# Tuning a minibinder against a Listeria BIG2 domain-containing protein

The target is a BIG2 domain-containing protein from Listeria.

Target sequence: MRNPAPEPSSVTVDNVTKSVEVGSTVNITATVEPPESDQAVTFSTSDTSIATVSGAGVVTGVATGTATITIASKVKSTIKADVTITVTDSE

Starting minibinder: DDLDGDSPMLRRLVLTMIATFRREMPDHRDEVDEFVRNLYRFIRENPPENVQDVLTNGAKAIIAQKKKLSKREYKRFTTVFTKVATIVHALAQ

Structure prediction before any mutation:
Amino acid sequence: MRNPAPEPSSVTVDNVTKSVEVGSTVNITATVEPPESDQAVTFSTSDTSIATVSGAGVVTGVATGTATITIASKVKSTIKADVTITVTDSE
Amino acid sequence: DDLDGDSPMLRRLVLTMIATFRREMPDHRDEVDEFVRNLYRFIRENPPENVQDVLTNGAKAIIAQKKKLSKREYKRFTTVFTKVATIVHALAQ
Repeated sequence: MRNPAPEPSSVTVDNVTKSVEVGSTVNITATVEPPESDQAVTFSTSDTSIATVSGAGVVTGVATGTATITIASKVKSTIKADVTITVTDSE
Repeated sequence: DDLDGDSPMLRRLVLTMIATFRREMPDHRDEVDEFVRNLYRFIRENPPENVQDVLTNGAKAIIAQKKKLSKREYKRFTTVFTKVATIVHALAQ
């Protein structure tokens, strides 16, 4: 019987802060450590009225403000990272 | 038709989102009808695979009307959308 993959220990994101305009998108790139562990993650937003995030990590700006996107390991949800999204409106 | 071959759960989430907007915004029937048309267009362009994708398509449909809506109407849509997100997440569990 094979040994299971190592348990996730952390989530690393490309940037801990990102800006996006209303109606525009920005991507979150996340990696689960160690790289041999299950890489599946979930995304959630603290405020859908400010910003949404897709299952692929694509953030859409909805209204001006700030929202926190949480990226969590699917197999161990206590292993997570946050990205702060600032949504601006140039009009 | 737009949901043929999709998960029955995801279809239920989409229909629940629509029903919630209609219930919460009866005084904005035309604007909700346009939201629904935009929602199905975005679903066709980006078929959802999970609850987050459903909500992202909903957000895009709200944004598509931004230039046609007053600031108050846009705020009303985004406020109702928060309630939609709560209901949709509860159903997806």

Every structure and binding outcome here is a computed prediction, and none has been measured in the lab.

## Helix 4 and the target's Asp47 loop

Q: Binder Thr82, on helix 4, only grazes target Asp47, Thr48 and Ser49. Is the predicted effect of T82K on affinity positive, negative or null?

A: Strongly positive. Lys82 lies against target Asp47 and forms a salt bridge with it. Lysine probably helps by carrying a positive charge out to a carboxylate that the short, neutral threonine hardly reaches. This candidate becomes the parent, the design on which further mutations are made.

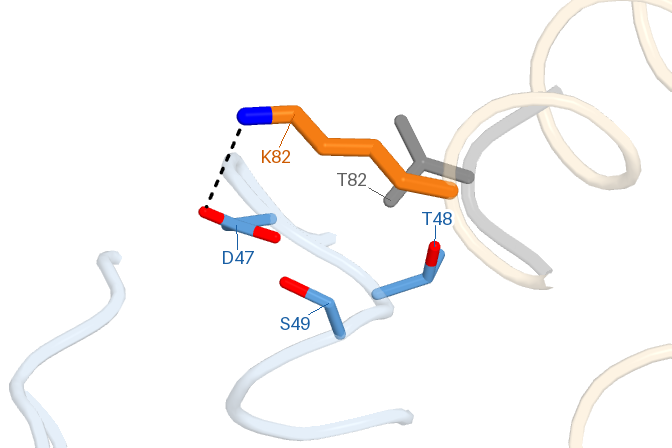
T82K beside target Asp47, Thr48 and Ser49, with the old side chain gray, the new one orange and target residues blue. These views use one predicted model apiece and draw its polar contacts as dashes; the discussion ignores those that don't recur across predictions.

Q: The parent's Lys82 pairs with target Asp47. Is predicted binding impaired by K82N?

A: Yes, severely. Asn82 rests against target Ser49, and the salt bridge is gone. A short, neutral amide seems a poor substitute for the charge, so Lys82 stays.

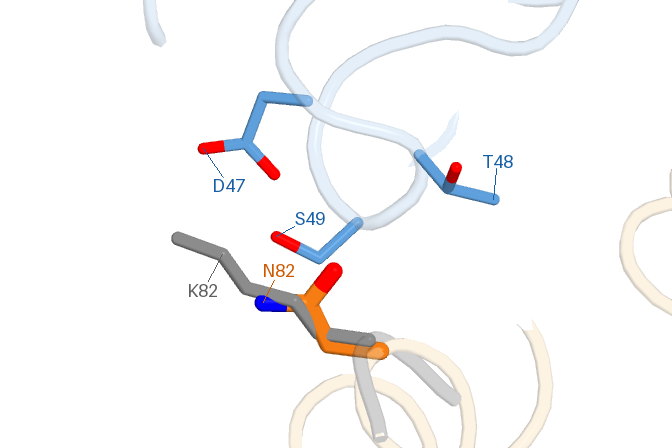
K82N with target Asp47, Thr48 and Ser49.

Q: K82M replaces the same lysine, the partner of target Asp47, with methionine. Does modelled binding get worse or better?

A: Much worse, most likely. Met82 also settles against target Serine 49 instead of Asp47. Methionine is long and flexible like lysine but uncharged, which suggests that reach alone is not enough. The parent keeps Lys82.

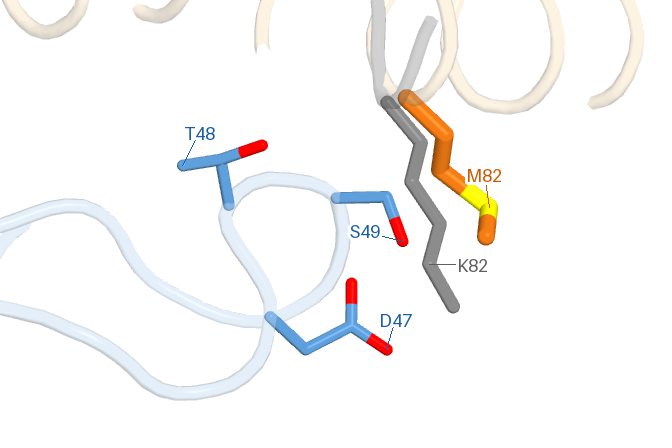
K82M with target Asp47, Thr48 and Ser49.

## Around target Val62 and Val22

Q: Binder Tyr74, on helix 4, hydrogen-bonds to the backbone of target Val62. Could Y74D give the binder a tighter predicted hold?

A: No, a far looser one. The candidate cannot be placed reliably on the target, so its contacts are unknown. Aspartate is probably too short to reach the backbone as tyrosine's hydroxyl does, and it also trades an aromatic ring for a charge. Tyr74 stays.

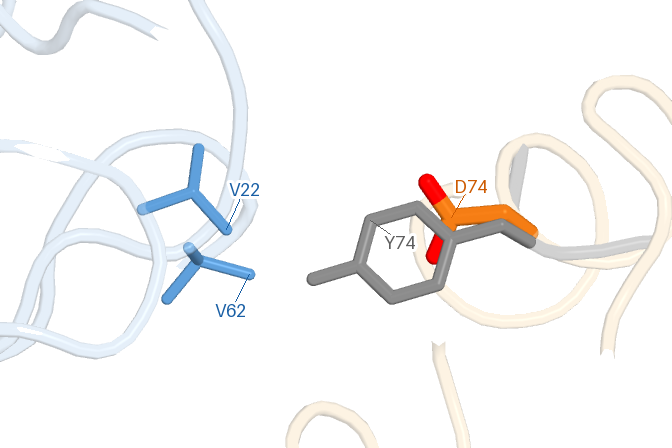
Y74D laid onto the parent's pose, with target Val22 and Val62.

Q: On helix 3, binder Lys66 leans on target Val22 and makes a salt bridge with target Asp89. If we introduce K66R, should we expect the binder to improve?

A: Yes, an improvement is expected. Arg66 keeps the same partners, while binder Lys82 gains a contact with target Ser49. Arginine's broad charged group may meet the carboxylate more easily, but the unchanged contacts at position 66 do not themselves explain the gain. R66 is carried into the new parent.

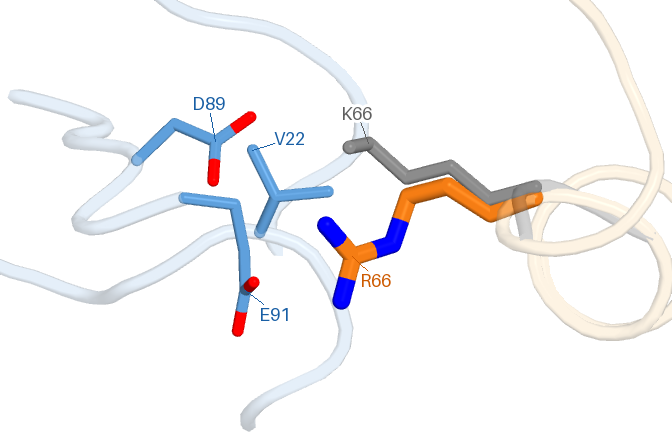
K66R with target Val22, Asp89 and Glu91.

## Helix 3, from target Phe43 to Asp89

Q: Binder Gln52, on helix 3, hydrogen-bonds to the backbone of target Phe43 and touches target Ser54. Does Q52N leave predicted affinity unchanged?

A: No, it increases. Asn52 preserves those interactions and adds a hydrogen bond to the backbone of target Val53. Being one carbon shorter seems to position the amide where it can link these strand residues. This candidate becomes the parent.

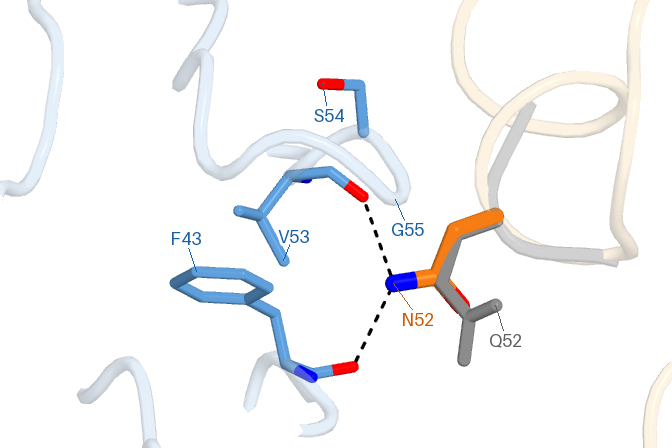
Q52N with target Phe43, Val53, Ser54 and Gly55.

Q: Binder Arg66 lies against target Val22 and pairs with target Asp89. Is the computed effect of R66I on affinity positive, negative or null?

A: Strongly negative, and no dependable bound arrangement emerges. Isoleucine might suit a valine neighbor, but it is short, branched and unable to form a salt bridge. Lost reach and charge are the likely causes, and the parent keeps Arg66.

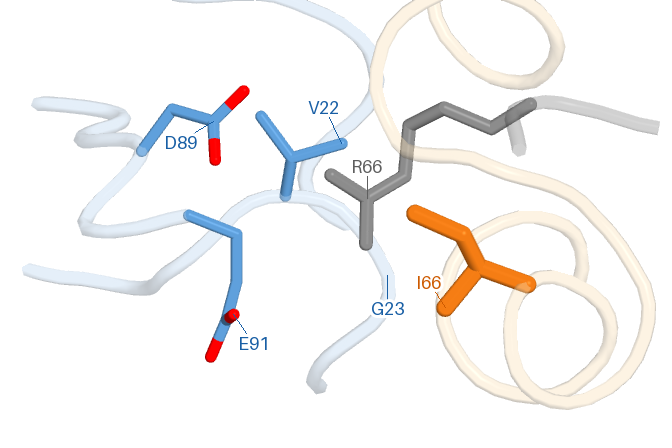
R66I laid onto the parent's pose, with target Val22, Gly23, Asp89 and Glu91.

## Nonpolar contacts at target Thr48, Thr52 and Gly23

Q: The ring of binder Phe81, on helix 4, sits against target Thr48 and Thr52. Is predicted binding impaired by F81L?

A: Yes, greatly. Leu81 only brushes target Thr48, and binder Ala59 loses its contact with target Thr52. Binder Thr56 gains a hydrogen bond to target Thr52 and binder Thr78 meets target Val62, but these apparently do not compensate. Leucine probably cannot cover the surface that the larger, flat ring does. Phe81 stays.

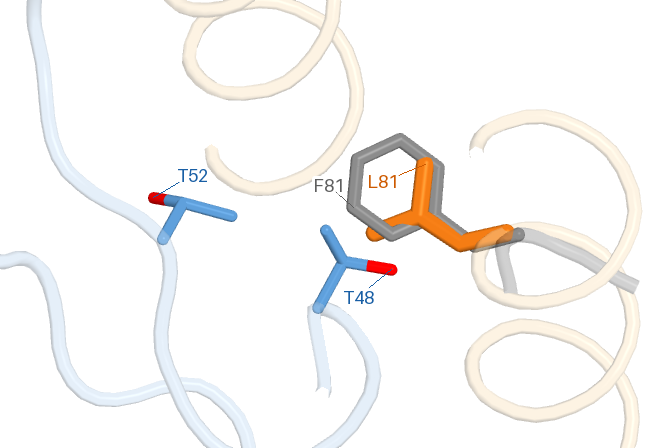
F81L with target Thr48 and Thr52.

Q: Binder Ile63, on helix 3, nestles against target Gly23. Does modelled binding get worse or better with I63W?

A: Most likely far worse. Trp63 touches target Val22 as well as Gly23, but binder Arg66 loses both its Val22 contact and its salt bridge to target Asp89. Binder Ala59 also parts from target Thr52. The bulky indole appears to crowd its neighbors out of place, so the parent keeps Ile63.

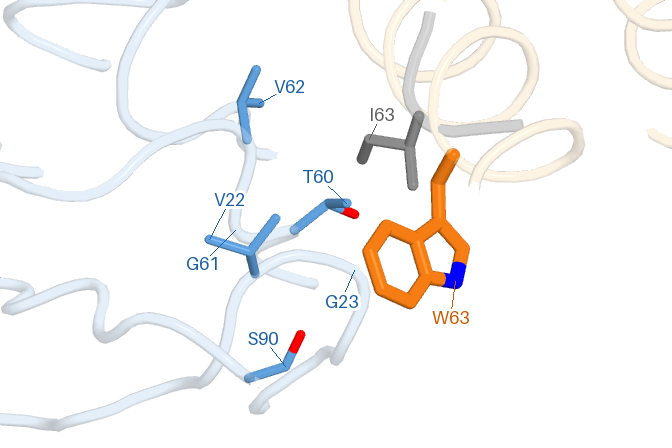
I63W with target Val22, Gly23, Thr60, Gly61, Val62 and Ser90.

## The binder's N-terminal loop and the end of helix 4

Q: Binder Asp6 sits in a loop and has no lasting contact with the target. Could D6L tighten the predicted hold?

A: No, the hold stays similar. Leu6 finds no steady partner either, and a nonpolar side chain presumably offers little without a surface to bury itself against. The mutation is not kept.

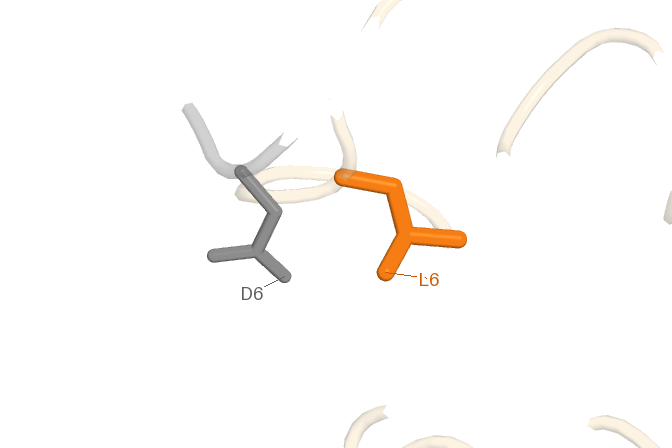
D6L, with no target residue close enough to draw.

Q: Asp1, the binder's first residue, also lacks a stable partner on the target. Should we expect D1S to improve binding?

A: No, expect no meaningful change. Ser1 is just as unengaged, so the negative charge on this side chain seems to matter little to the interface. The parent stands.

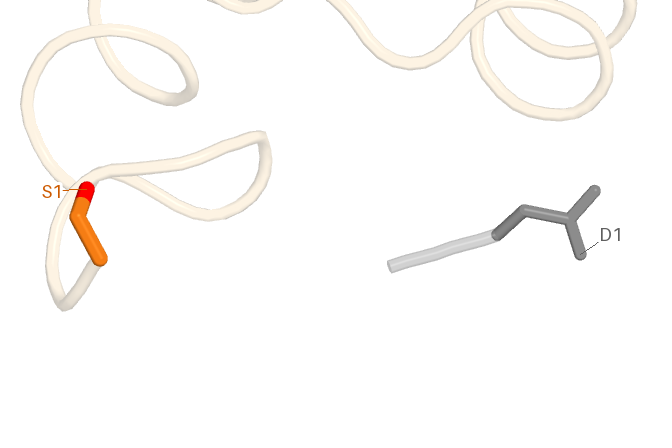
D1S, with the old binder laid onto the new pose and no target residue near enough to show.

Q: Binder Val88 is on helix 4 but makes no consistent target contact. Does V88L leave predicted affinity intact?

A: Yes, essentially intact. Leu88 makes no consistent contact either. Although this helix carries part of the interface, an extra carbon here is apparently too little to reach the target. Val88 stays.

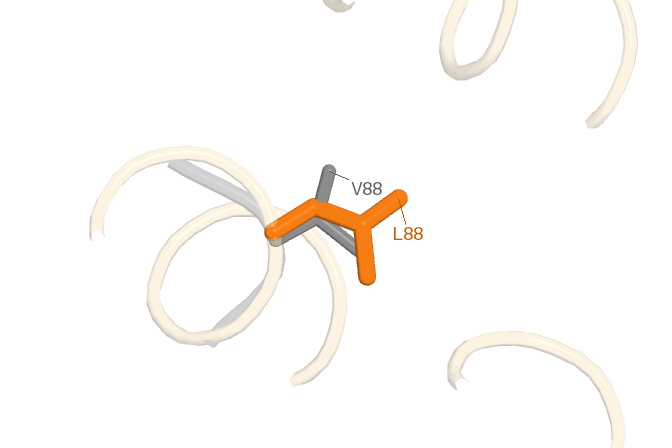
V88L, with no target residue in drawing range.

## The polar contacts of helix 3

Q: Binder Asn52 hydrogen-bonds to the backbones of target Phe43 and Val53 and rests on target Ser54. Is the predicted effect of N52W positive, negative or null?

A: Negative, by a wide margin. Trp52 spreads across target Phe43, Ser44, Thr45, Val53 and Ser54 and still bonds to the Phe43 backbone. However, the hydrogen bond to Val53 disappears, and binder Thr78 loses touch with target Ser49. Precise polar fit seems to count for more here than surface covered. Asn52 stays.

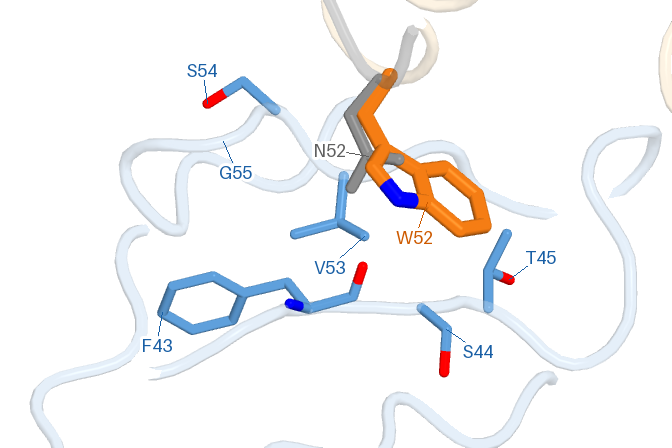
N52W with target Phe43, Ser44, Thr45, Val53, Ser54 and Gly55.

Q: Binder Arg66 contacts target Val22 and bridges to target Asp89. Is modelled binding impaired by R66K, which restores lysine in a parent that now has Asn52?

A: No, it is preserved. Lys66 makes the same contacts. Arginine's earlier advantage therefore deserves caution, as it may depend on the rest of the sequence or reflect variation between predictions. The safer inference is that this position needs a long, positive side chain. The parent retains Arg66.

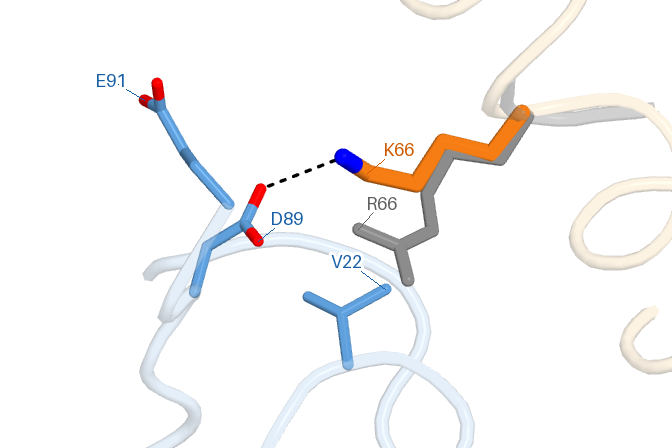
R66K with target Val22, Asp89 and Glu91.

## Along helix 4

Q: Binder Lys82 still forms its salt bridge with target Asp47. With Asn52 and Arg66 now in the parent, does K82N make predicted binding worse or better?

A: Worse, most likely, though the drop is smaller than before. This time Asn82 hydrogen-bonds to target Asp47 and Ser49 and to the backbones of target Thr48 and Ser49, while lying against Ser49. That network may soften the loss, but it does not appear to replace the charge pair. Lys82 stays.

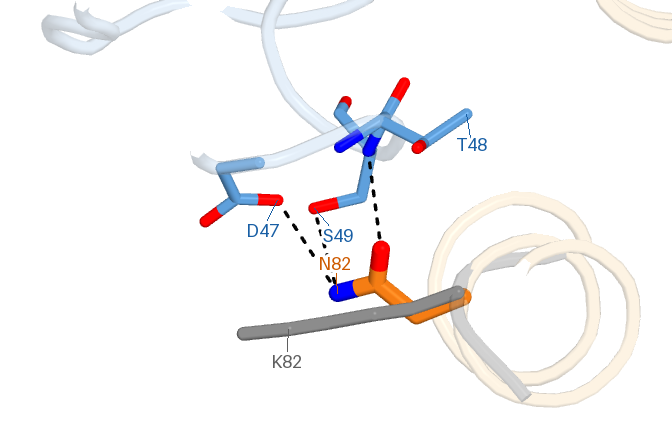
K82N beside target Asp47, Thr48 and Ser49.

Q: Binder Phe81 covers target Thr48 and Thr52. Could F81K give a tighter computed hold?

A: No, a much looser one, with no trustworthy placement on the target. Lysine removes the ring and may put a charge where it has no partner. Since nonpolar leucine also fares poorly, losing the ring's size and shape is the likely common cause. The parent keeps Phe81.

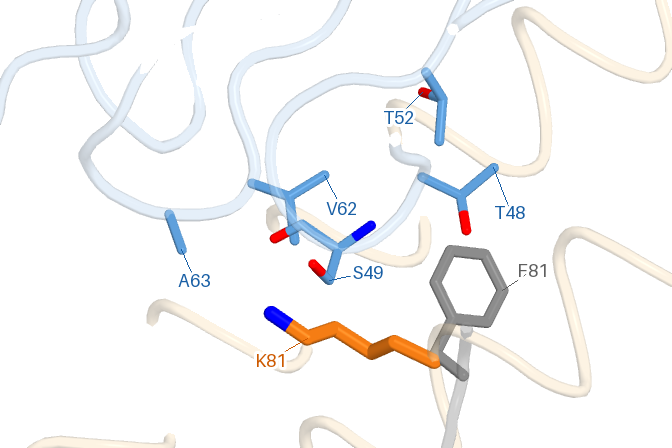
F81K laid onto the parent's pose, with target Thr48, Ser49, Thr52, Val62 and Ala63.

Q: Binder Arg76, on helix 4, has no persistent contact with the target. If we introduce R76K, should we expect an improvement?

A: No, predicted binding is about the same. Lys76 keeps the charge and likewise has no steady target partner. Binder Thr56 gains a hydrogen bond to the backbone of target Ser54, with no evident benefit. The mutation is not carried forward.

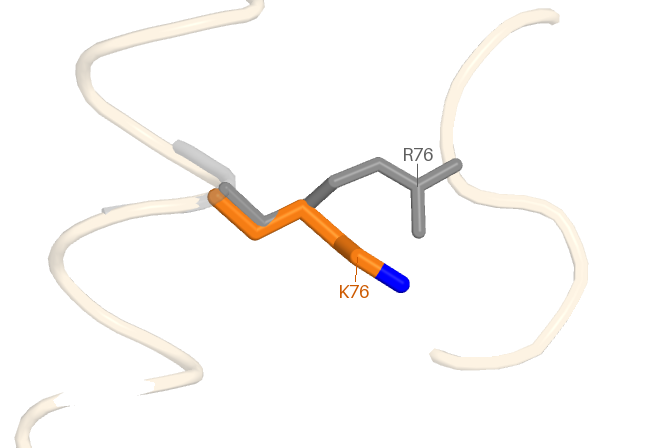
R76K, with no target residue near enough to draw.

## What this target wants from a binder

The best design carries T82K, K66R and Q52N. It is predicted to bind far better than the starting design, and its interface is modelled with confidence.

Final sequence: DDLDGDSPMLRRLVLTMIATFRREMPDHRDEVDEFVRNLYRFIRENPPENVNDVLTNGAKAIIAQRKKLSKREYKRFTTVFKKVATIVHALAQ

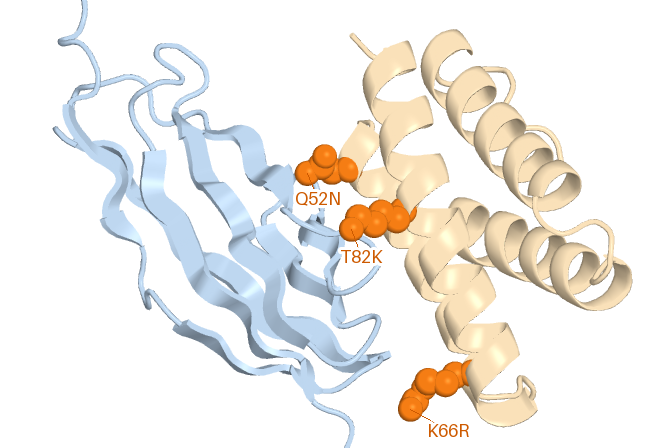
The whole final complex, with the target pale blue, the binder pale orange and side chains that differ from the start as orange spheres.

The predictions favor long, positive side chains opposite the target's aspartates. Binder position 82 does best with lysine, paired with target Asp47, while position 66 accepts arginine or lysine against target Asp89 and Val22. Every neutral replacement tried at these positions lowers predicted binding, even one rich in hydrogen bonds.

They also favor polar groups at a suitable length to meet the target's backbone: a compact Asn52 for target Phe43 and Val53, and a long Tyr74 for target Val62. Nonpolar contacts appear to depend on shape, with aromatic Phe81 over target Thr48 and Thr52 and medium-sized Ile63 against target Gly23. Binder Asp53, Ala59, Thr78 and Ala85 touch the target too, but their preferences are untested.

The changes to avoid, by these predictions, are tryptophan at binder position 52 or 63, aspartate at 74, and leucine or lysine at 81. Touching more target residues does not seem to pay when it displaces existing interactions. The mutations tried at binder positions 1, 6, 76 and 88, which lack steady target contacts, leave predicted binding about where it is.